Fitting an antibody Fv to vitellogenin-1

This site on Caenorhabditis elegans vitellogenin-1 (vit-1) mixes nonpolar side chains on strands with many acidic and basic ones, especially in the loops. A binder has to cover the greasy surface without stripping water from charged groups and leaving them unpartnered. All structures and binding outcomes here were estimated by computation, and none was measured.

Target sequence: SVCKVQKNQIRTFDDVLYNTPLTTCYSLIAKDCSEEPTFAVLSKKTEKNSEEMIIKVIRGEQEIVAQLQNEEIRVKVDGKKILSEDYSAHQIERLGESDIVIELPEGEVRFDGYTIKTQLPSYSRKNQLCGLCGNNDDESTNEFYTSDNTETKDIEEFHRSYLLKNEECE

Starting Fv: VH: EVQLVQSGAEVKKPGSSVKVSCKASGYTFSNYAISWVRQAPGQGLEWMGVIIPIFGTANYAQKFQGRVTITADESTSTAYMELSSLRSEDTAVYYCARGKYRGSYFDYWGQGTLVTVSS VL: NFMLTQPHSVSESPGKTVTISCTRSSGSIASYYVQWYQQRPGSAPTTVIYEDNQRPSGVPDRFSGSIDSSSNSASLTISGLKTEDEADYYCQSYDSSTHWVVFGGGTKLTVL

In silico complex, binder last:
Amino acid sequence: SVCKVQKNQIRTFDDVLYNTPLTTCYSLIAKDCSEEPTFAVLSKKTEKNSEEMIIKVIRGEQEIVAQLQNEEIRVKVDGKKILSEDYSAHQIERLGESDIVIELPEGEVRFDGYTIKTQLPSYSRKNQLCGLCGNNDDESTNEFYTSDNTETKDIEEFHRSYLLKNEECE
Amino acid sequence: EVQLVQSGAEVKKPGSSVKVSCKASGYTFSNYAISWVRQAPGQGLEWMGVIIPIFGTANYAQKFQGRVTITADESTSTAYMELSSLRSEDTAVYYCARGKYRGSYFDYWGQGTLVTVSS
Amino acid sequence: NFMLTQPHSVSESPGKTVTISCTRSSGSIASYYVQWYQQRPGSAPTTVIYEDNQRPSGVPDRFSGSIDSSSNSASLTISGLKTEDEADYYCQSYDSSTHWVVFGGGTKLTVL
């Protein structure tokens, strides 16, 4: 299953496509919401009207942040800039000049500054995933579950429930 | 300079198919959506569908589901729209148009391709 | 699904101001951006307003766009009308329930 985030649109793991303009605040894209979470994927825009994103991947206790700077993907692990020759030590693969793959425990995230593809195998933690990518339950109904596991038909309420607002973003 | 150049006019019989091409230049083809929009004589604009080449997936308006196929060839920076089971009502000018994302405005348009369906 | 309804035609004299409405049948007009396109006879459409009220480079500032949530409509306003503004105008928005692009029916502007 693949969830794609690009150009203010999301195609969920369950093949539901909807328009959700990300902000300069991080939003939760996909997360292992089991009792022992193993990963989370978050994203925000670099600027209010930009299609360019910053991705944050939480993997175990590591925090991986990636973004384009000067047409090159820049990666930080736990706040430290990591050069491309060190990517493999952090389970990151460079596929091109501005295109990387970040390994997850049972999947991967591909990112190029403008597109996030989160790929999980079909046998992964179905029905325990949460976030804007949905729960990967093979159900393509119009009902979405907010961060407190409440069904909603309101896309904006759904999006707001995964938005990590603070005073430094909008 | 961004350009979208479409294939030439075609005359088709009812029941046949047409495939219109849209060659893009001046930008990174894979990163932008290409939509197809048609306009019957004296009528308004009608959206048919979109492809996002980097993901290789297309979405179609319900009216055209099952009759239209939109594809992209990244090696030639060319999008294609194929409409099958043509009827006289399909006589129209067919445009390709670029957008930054699905649901965004179309910032560049092709010149249009007239498809005439007559017996 | 929703529809975008525009007047079929409008006319006005050179130098005057015209407003073309675009009314959304269901859902809020403010939920997604509205675009406006100009189409002269025999030509492909071009963008005159995007993202509700933004002008592309090269479009004169006498073109403006607005949203009125109380009437659930968008408007294109053209002040200081010139004869070259005679064209068909289309609004366009997005349908979140179907994930489709929707155009208004179009408005023929005549400059008399």

Residues are numbered sequentially along each chain, not by an antibody scheme. Each candidate was made from the best design so far, called the template. The first template, the starting Fv, could not be placed reliably on the target.

Candidate 1, heavy Y27G/N59K, left predicted binding unchanged. It removed an aromatic ring from CDR-H1 and added a positive charge to CDR-H2, but its placement was still too uncertain for any contacts to be interpreted.

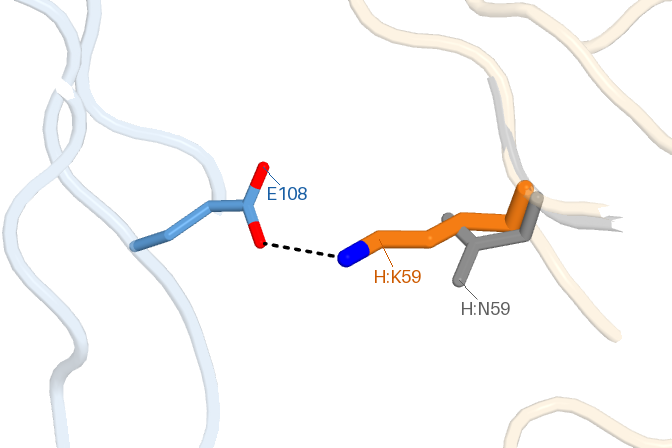
Heavy N59K near target E108, with the old binder laid onto the new pose, the old side chain gray, the new one orange and the target blue. The close-ups each come from a single predicted structure, whose polar contacts are dashed; the text goes by what most predictions agree on, which may be fewer bonds.

Candidate 2, heavy Y27G/N31T, was expected to bind as poorly as the start. Pairing the glycine with a small, branched hydroxyl side chain in the same loop produced no dependable binding mode.

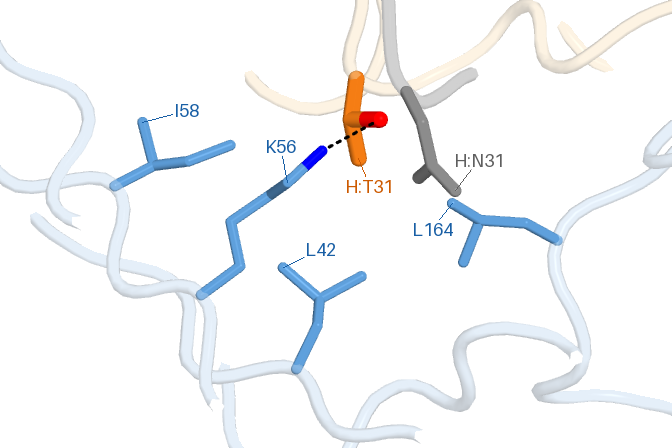
Heavy N31T, overlaid on the new pose, with target L42, K56, I58 and L164.

With candidate 3, heavy Y27G/I52V, predicted affinity again stayed level. Valine shortened a nonpolar CDR-H2 side chain by one carbon, the complex remained ill-defined, and the starting Fv stayed the template.

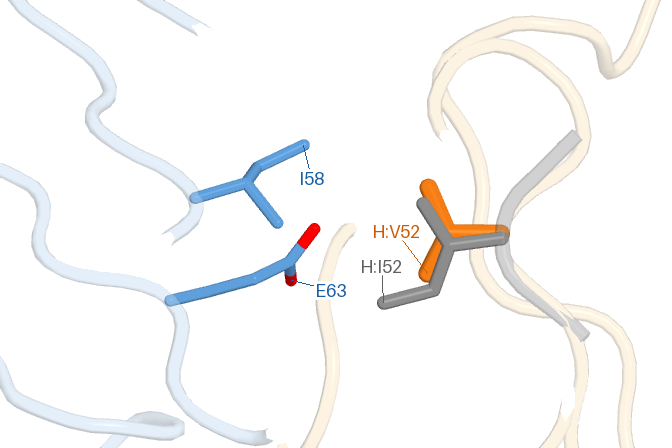
Heavy I52V, overlaid on the new pose, with target I58 and E63.

Candidate 4 combined heavy T57K with light Y32N, and predicted affinity rose sharply. The Fv now had a defined position, with heavy K57 grazing target E36 and P37 and light N32 brushing target K80. Lysine may have offered some attraction to the glutamate, and asparagine may have fitted beside K80 more easily than tyrosine did. Such faint contacts did not explain so large a gain, however, and neither replacement was tested alone. This became the template.

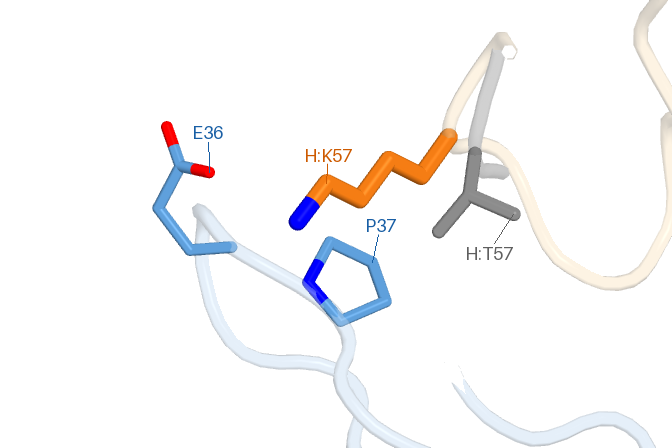
Heavy T57K, overlaid on the new pose, with target E36 and P37.

Candidate 5, heavy Y27G/K57R with light N32Y, was expected to be a much weaker binder. Heavy Y27 had made no lasting target contact, and the other two positions only marginal ones, yet the defined binding mode vanished. Arginine preserved the charge at heavy 57, but with three simultaneous changes the cause was unclear.

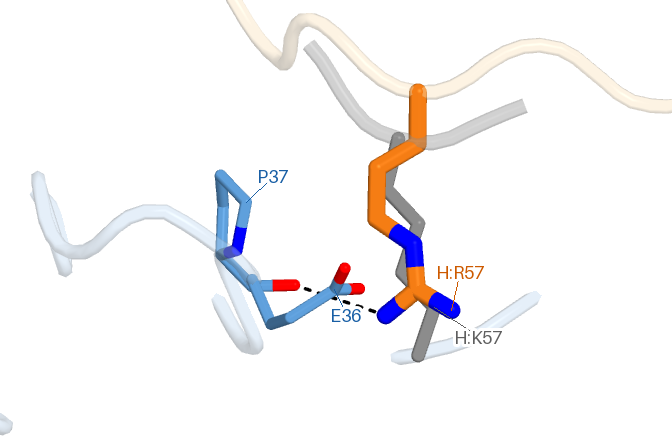
Heavy K57R with target E36 and P37.

Candidate 6, heavy Y27G with light N32Y, also greatly reduced predicted binding. Placement became unreliable even with heavy K57 retained, so the loss did not require arginine. It traced to the glycine, the restored tyrosine near target K80, or their combination.

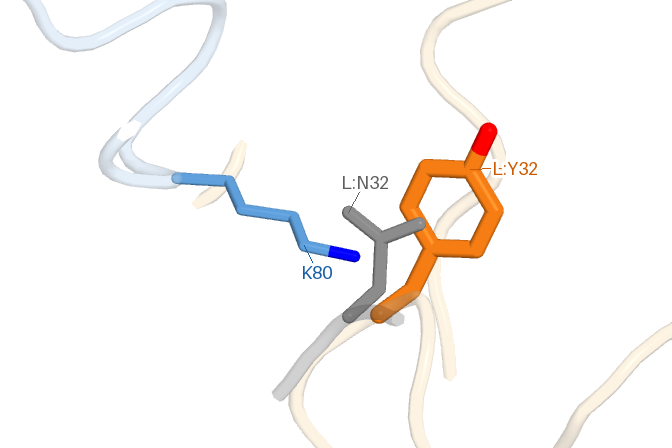
Light N32Y with target K80.

Candidate 7, light Y94N, was computed to be strongly unfavorable. In the template, this CDR-L3 tyrosine lay against target D78 and hydrogen-bonded to it; with asparagine, the Fv had no settled position. Asparagine can donate a hydrogen bond too, but it probably lacked both the reach and the broad packing face of tyrosine.

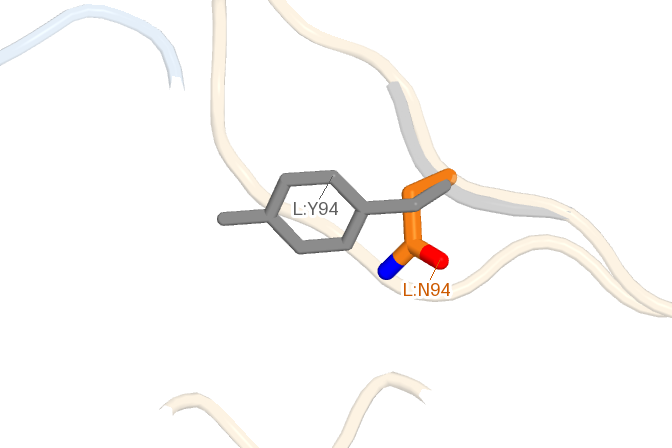
Light Y94N, overlaid on the new pose, with no target residue near enough to draw.

Candidate 8 carried heavy Y27G alone, and predicted affinity rose greatly. Whereas the tyrosine had held no steady contact, glycine skimmed target K165 and N166, and more changed around it. Heavy S30 settled against target L164, heavy N31 gained a backbone hydrogen bond to target K56, and heavy Y32 bonded to target E168. Heavy T28 lost its bond to the target K165 backbone, and heavy Y101 left target D78.

Removing the ring, or adding glycine's backbone freedom, plausibly let CDR-H1 seat itself better. This became the template. It also pointed to light N32Y as the damaging change in candidate 6, which differed from it only there.

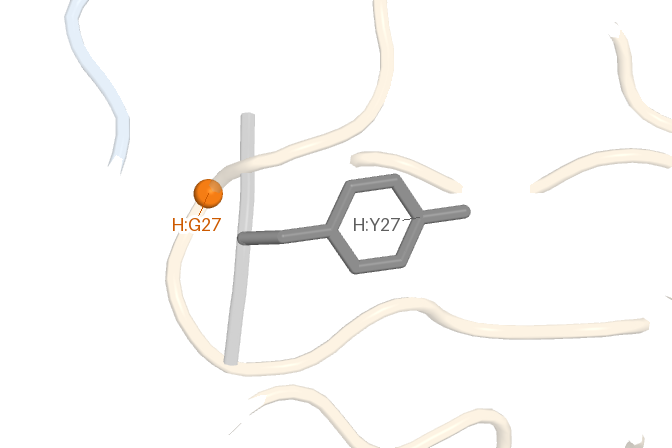
Heavy Y27G, with no target residue near enough to draw.

Candidate 9, light Y33W, was expected to reduce affinity severely. The tyrosine had rested against target K80, a sensible pairing because an aromatic face can cover lysine's long hydrocarbon stem. With tryptophan no reliable complex emerged, suggesting that the larger double ring did not fit or that the hydroxyl mattered.

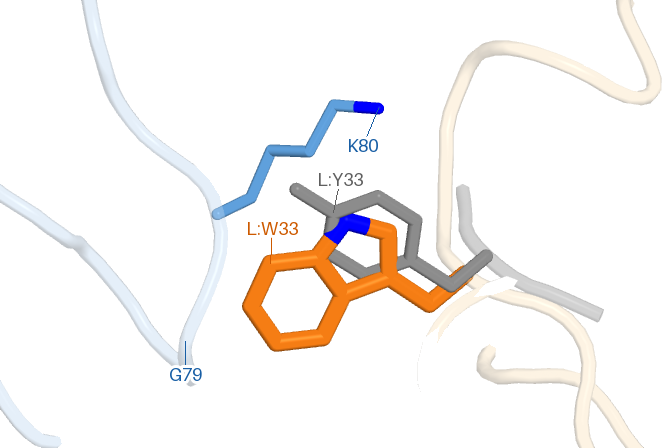
Light Y33W with target G79 and K80.

For candidate 10, heavy T28I/N31D/K57T, predicted affinity fell steeply. Heavy I28 kept threonine's contact with target N166 and added L164. Heavy D31 retained the backbone hydrogen bond to target K56 and the contact with L164, and added a salt bridge to K56. Heavy 57 still only grazed target P37.

Elsewhere, heavy F55 reached target G60 and heavy K100 formed a salt bridge with target E168. However, heavy Y32 lost its bond to E168, and heavy I52 and I54 lost their packing against target E63 and L42, respectively. Poorer seating of CDR-H2 may have outweighed the new charge pairs, though no single replacement could be blamed.

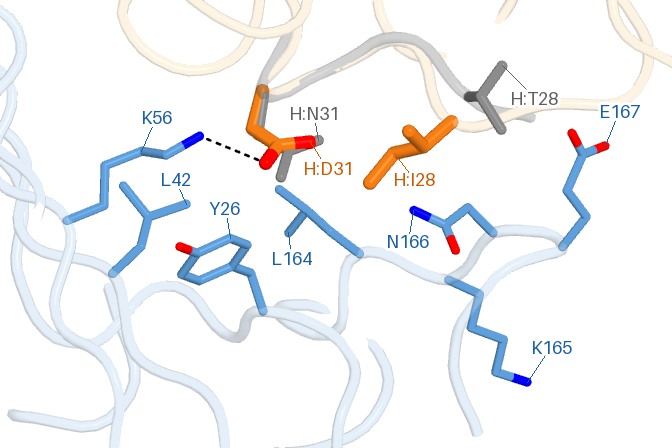
Heavy T28I/N31D with target residues including Y26, K56, L164 and N166.

Candidate 11, heavy T28P/N31D/K57T with light S97D, improved predicted binding. Heavy P28 lay against target E168 as well as N166. Heavy D31 kept asparagine's contacts, formed the salt bridge to target K56 and also met target Y26. Heavy T57 stayed at the fringe of target P37, light 97 made no steady contact before or after, and the bond from heavy Y32 to target E168 was lost.

This time the CDR-H2 packing survived. Proline may have held CDR-H1 in a shape that suited the aspartate, but light S97D also distinguished this design from candidate 10, so the credit could not be divided. All four replacements entered the template.

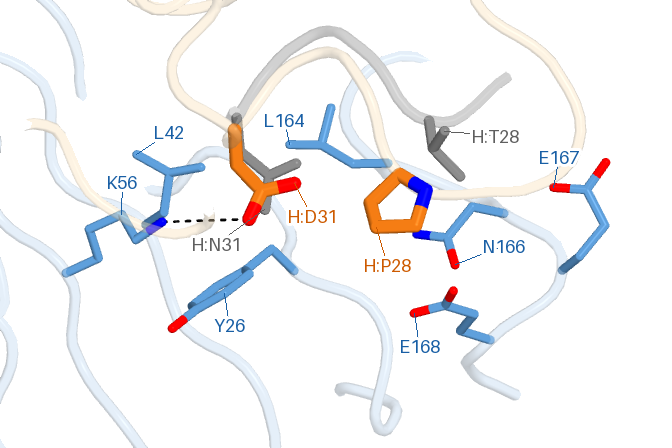
Heavy T28P/N31D with target residues including Y26, K56, N166 and E168.

Candidate 12 repeated light Y33W on the new template and was computed to be highly unfavorable. Once more, replacing the tyrosine that lay on target K80 left the Fv without a credible placement. The intervening changes had evidently made this position no more tolerant of tryptophan.

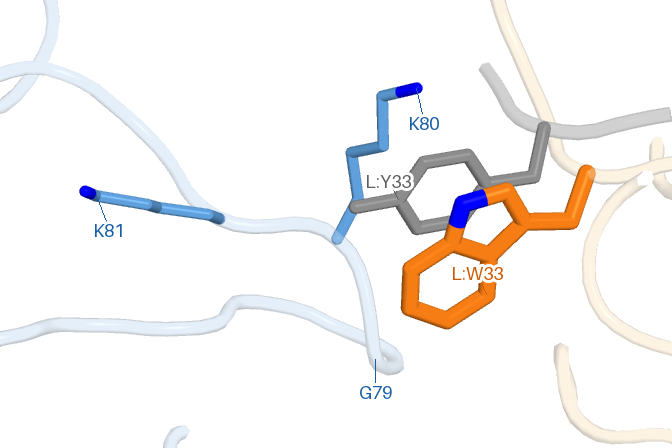
Light Y33W with target G79, K80 and K81.

Candidate 13, light N32H, left predicted binding essentially unchanged. Where asparagine had only brushed target K80, histidine pressed against it and hydrogen-bonded to the target D78 backbone. Heavy P28 and F55 gained contacts with target K165 and G60, respectively, and heavy Y32 regained its bond to target E168. The salt bridge from heavy D31 to target K56 disappeared, perhaps offsetting these gains. The template kept light N32.

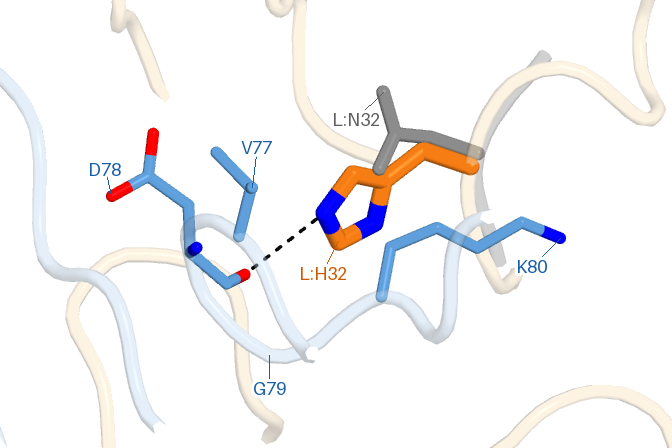
Light N32H with target V77, D78, G79 and K80.

Candidate 14, heavy A58P/G99S/Y108I, was expected to be a stronger binder. None of these positions touched the target consistently before or after, so contacts did not explain the gain. Adding proline and replacing glycine both restrict a backbone, which might have steadied CDR-H2 and CDR-H3, but that remained conjecture. The three were carried forward together.

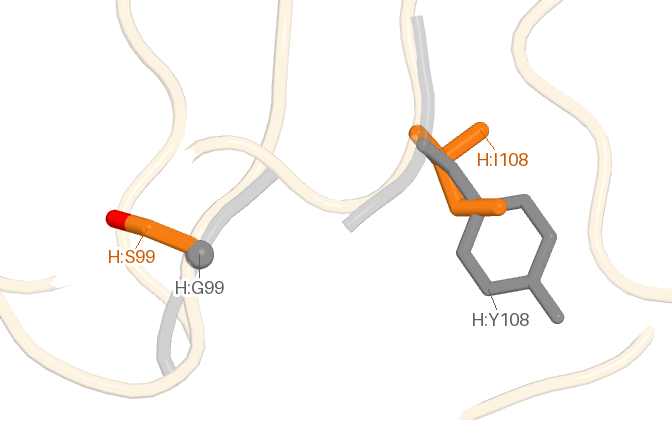
Heavy G99S/Y108I, with no target residue near enough to draw.

With candidate 15, heavy I52N, predicted affinity dropped sharply. Isoleucine had nestled against target I58 and E63, whereas asparagine hardly reached either. A polar amide was probably a poor partner for I58 and the hydrocarbon part of E63. Other contacts shifted too: heavy V2 met target E167 and heavy S30 bonded to the backbone of target L164 and K165, while heavy G27 lost its bond to E167 and heavy P28 left target N166 and E168.

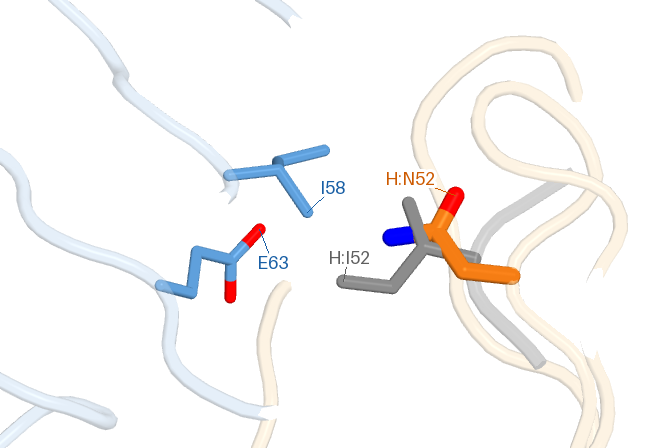
Heavy I52N with target I58 and E63.

Candidate 16, heavy F55G, greatly reduced predicted binding. Phenylalanine had covered target P37, T38, F39 and I58 and made a backbone hydrogen bond to target K31. Glycine kept only glancing contacts. Heavy I54 gained packing against target K31, A40 and I58, but apparently could not stand in for the ring. Heavy G27, P28 and S30 also lost contacts with target E167, E168 and L164, respectively.

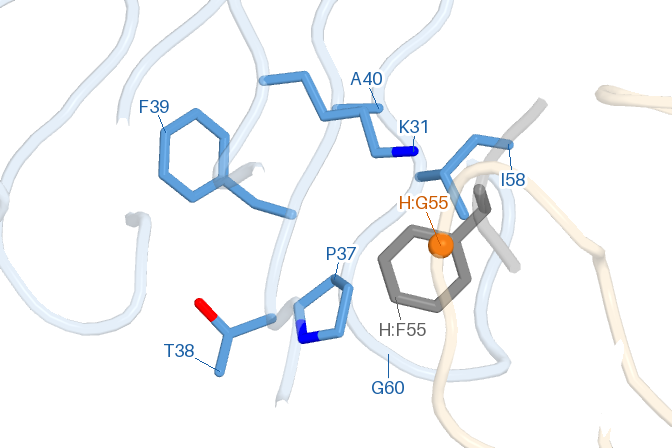
Heavy F55G with target residues including K31, P37, T38, F39 and I58.

Candidate 17, heavy V50S/Y105A with light D97S, was computed to be about neutral. None of the three positions engaged the target steadily in either form, although light H99 gained a hydrogen bond to the target E61 backbone. The old side chains seemed dispensable, at least when replaced together, and the template was retained.

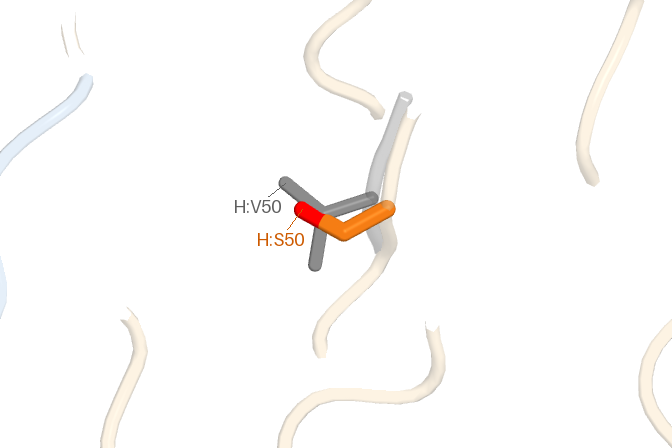
Heavy V50S, with no target residue near enough to draw.

The best design overall was candidate 14, with far higher predicted affinity than the start and a confidently modelled interface. It carried heavy Y27G/T28P/N31D/A58P/G99S/Y108I and light Y32N/S97D, heavy 57 having returned to threonine.

Final Fv: VH: EVQLVQSGAEVKKPGSSVKVSCKASGGPFSDYAISWVRQAPGQGLEWMGVIIPIFGTPNYAQKFQGRVTITADESTSTAYMELSSLRSEDTAVYYCARSKYRGSYFDIWGQGTLVTVSS VL: NFMLTQPHSVSESPGKTVTISCTRSSGSIASNYVQWYQQRPGSAPTTVIYEDNQRPSGVPDRFSGSIDSSSNSASLTISGLKTEDEADYYCQSYDSDTHWVVFGGGTKLTVL

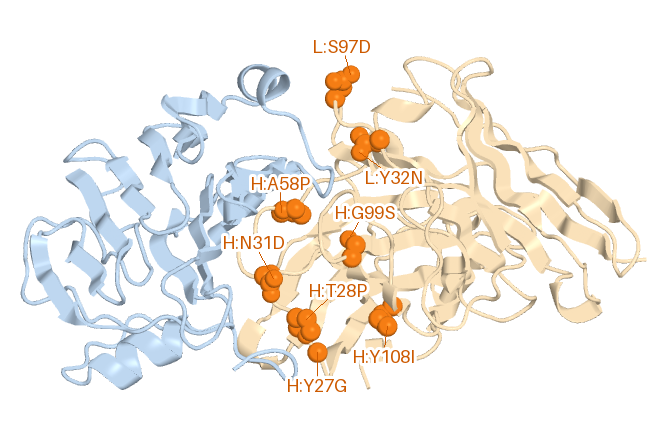
The whole final complex, with the target pale blue, the binder pale orange and side chains that differ from the start as orange spheres.

For this target, the predictions favored a nonpolar CDR-H2 tip: heavy I52 against target I58 and E63, heavy I54 against target L28, L42 and L164, and the heavy F55 ring across target P37 to F39 and I58. In CDR-H1 they favored glycine at heavy 27 and, as part of a combined change, proline at 28 beside target N166 and E168 and aspartate at 31 facing target K56.

Around the target loop from D78 to K80, they favored tyrosines at light 33 and 94, with asparagine or histidine at light 32. Heavy Y101, R102 and G103 also carried the modelled interface, around target E61, E63 and D78, but were never varied. The predictions argued against a polar amide at heavy 52, removing the ring at heavy 55 or light 94, tryptophan at light 33, and tyrosine at heavy 27 or light 32. Extra salt bridges and hydrogen bonds did not by themselves ensure higher predicted affinity, so the safer course was to preserve the packing around them.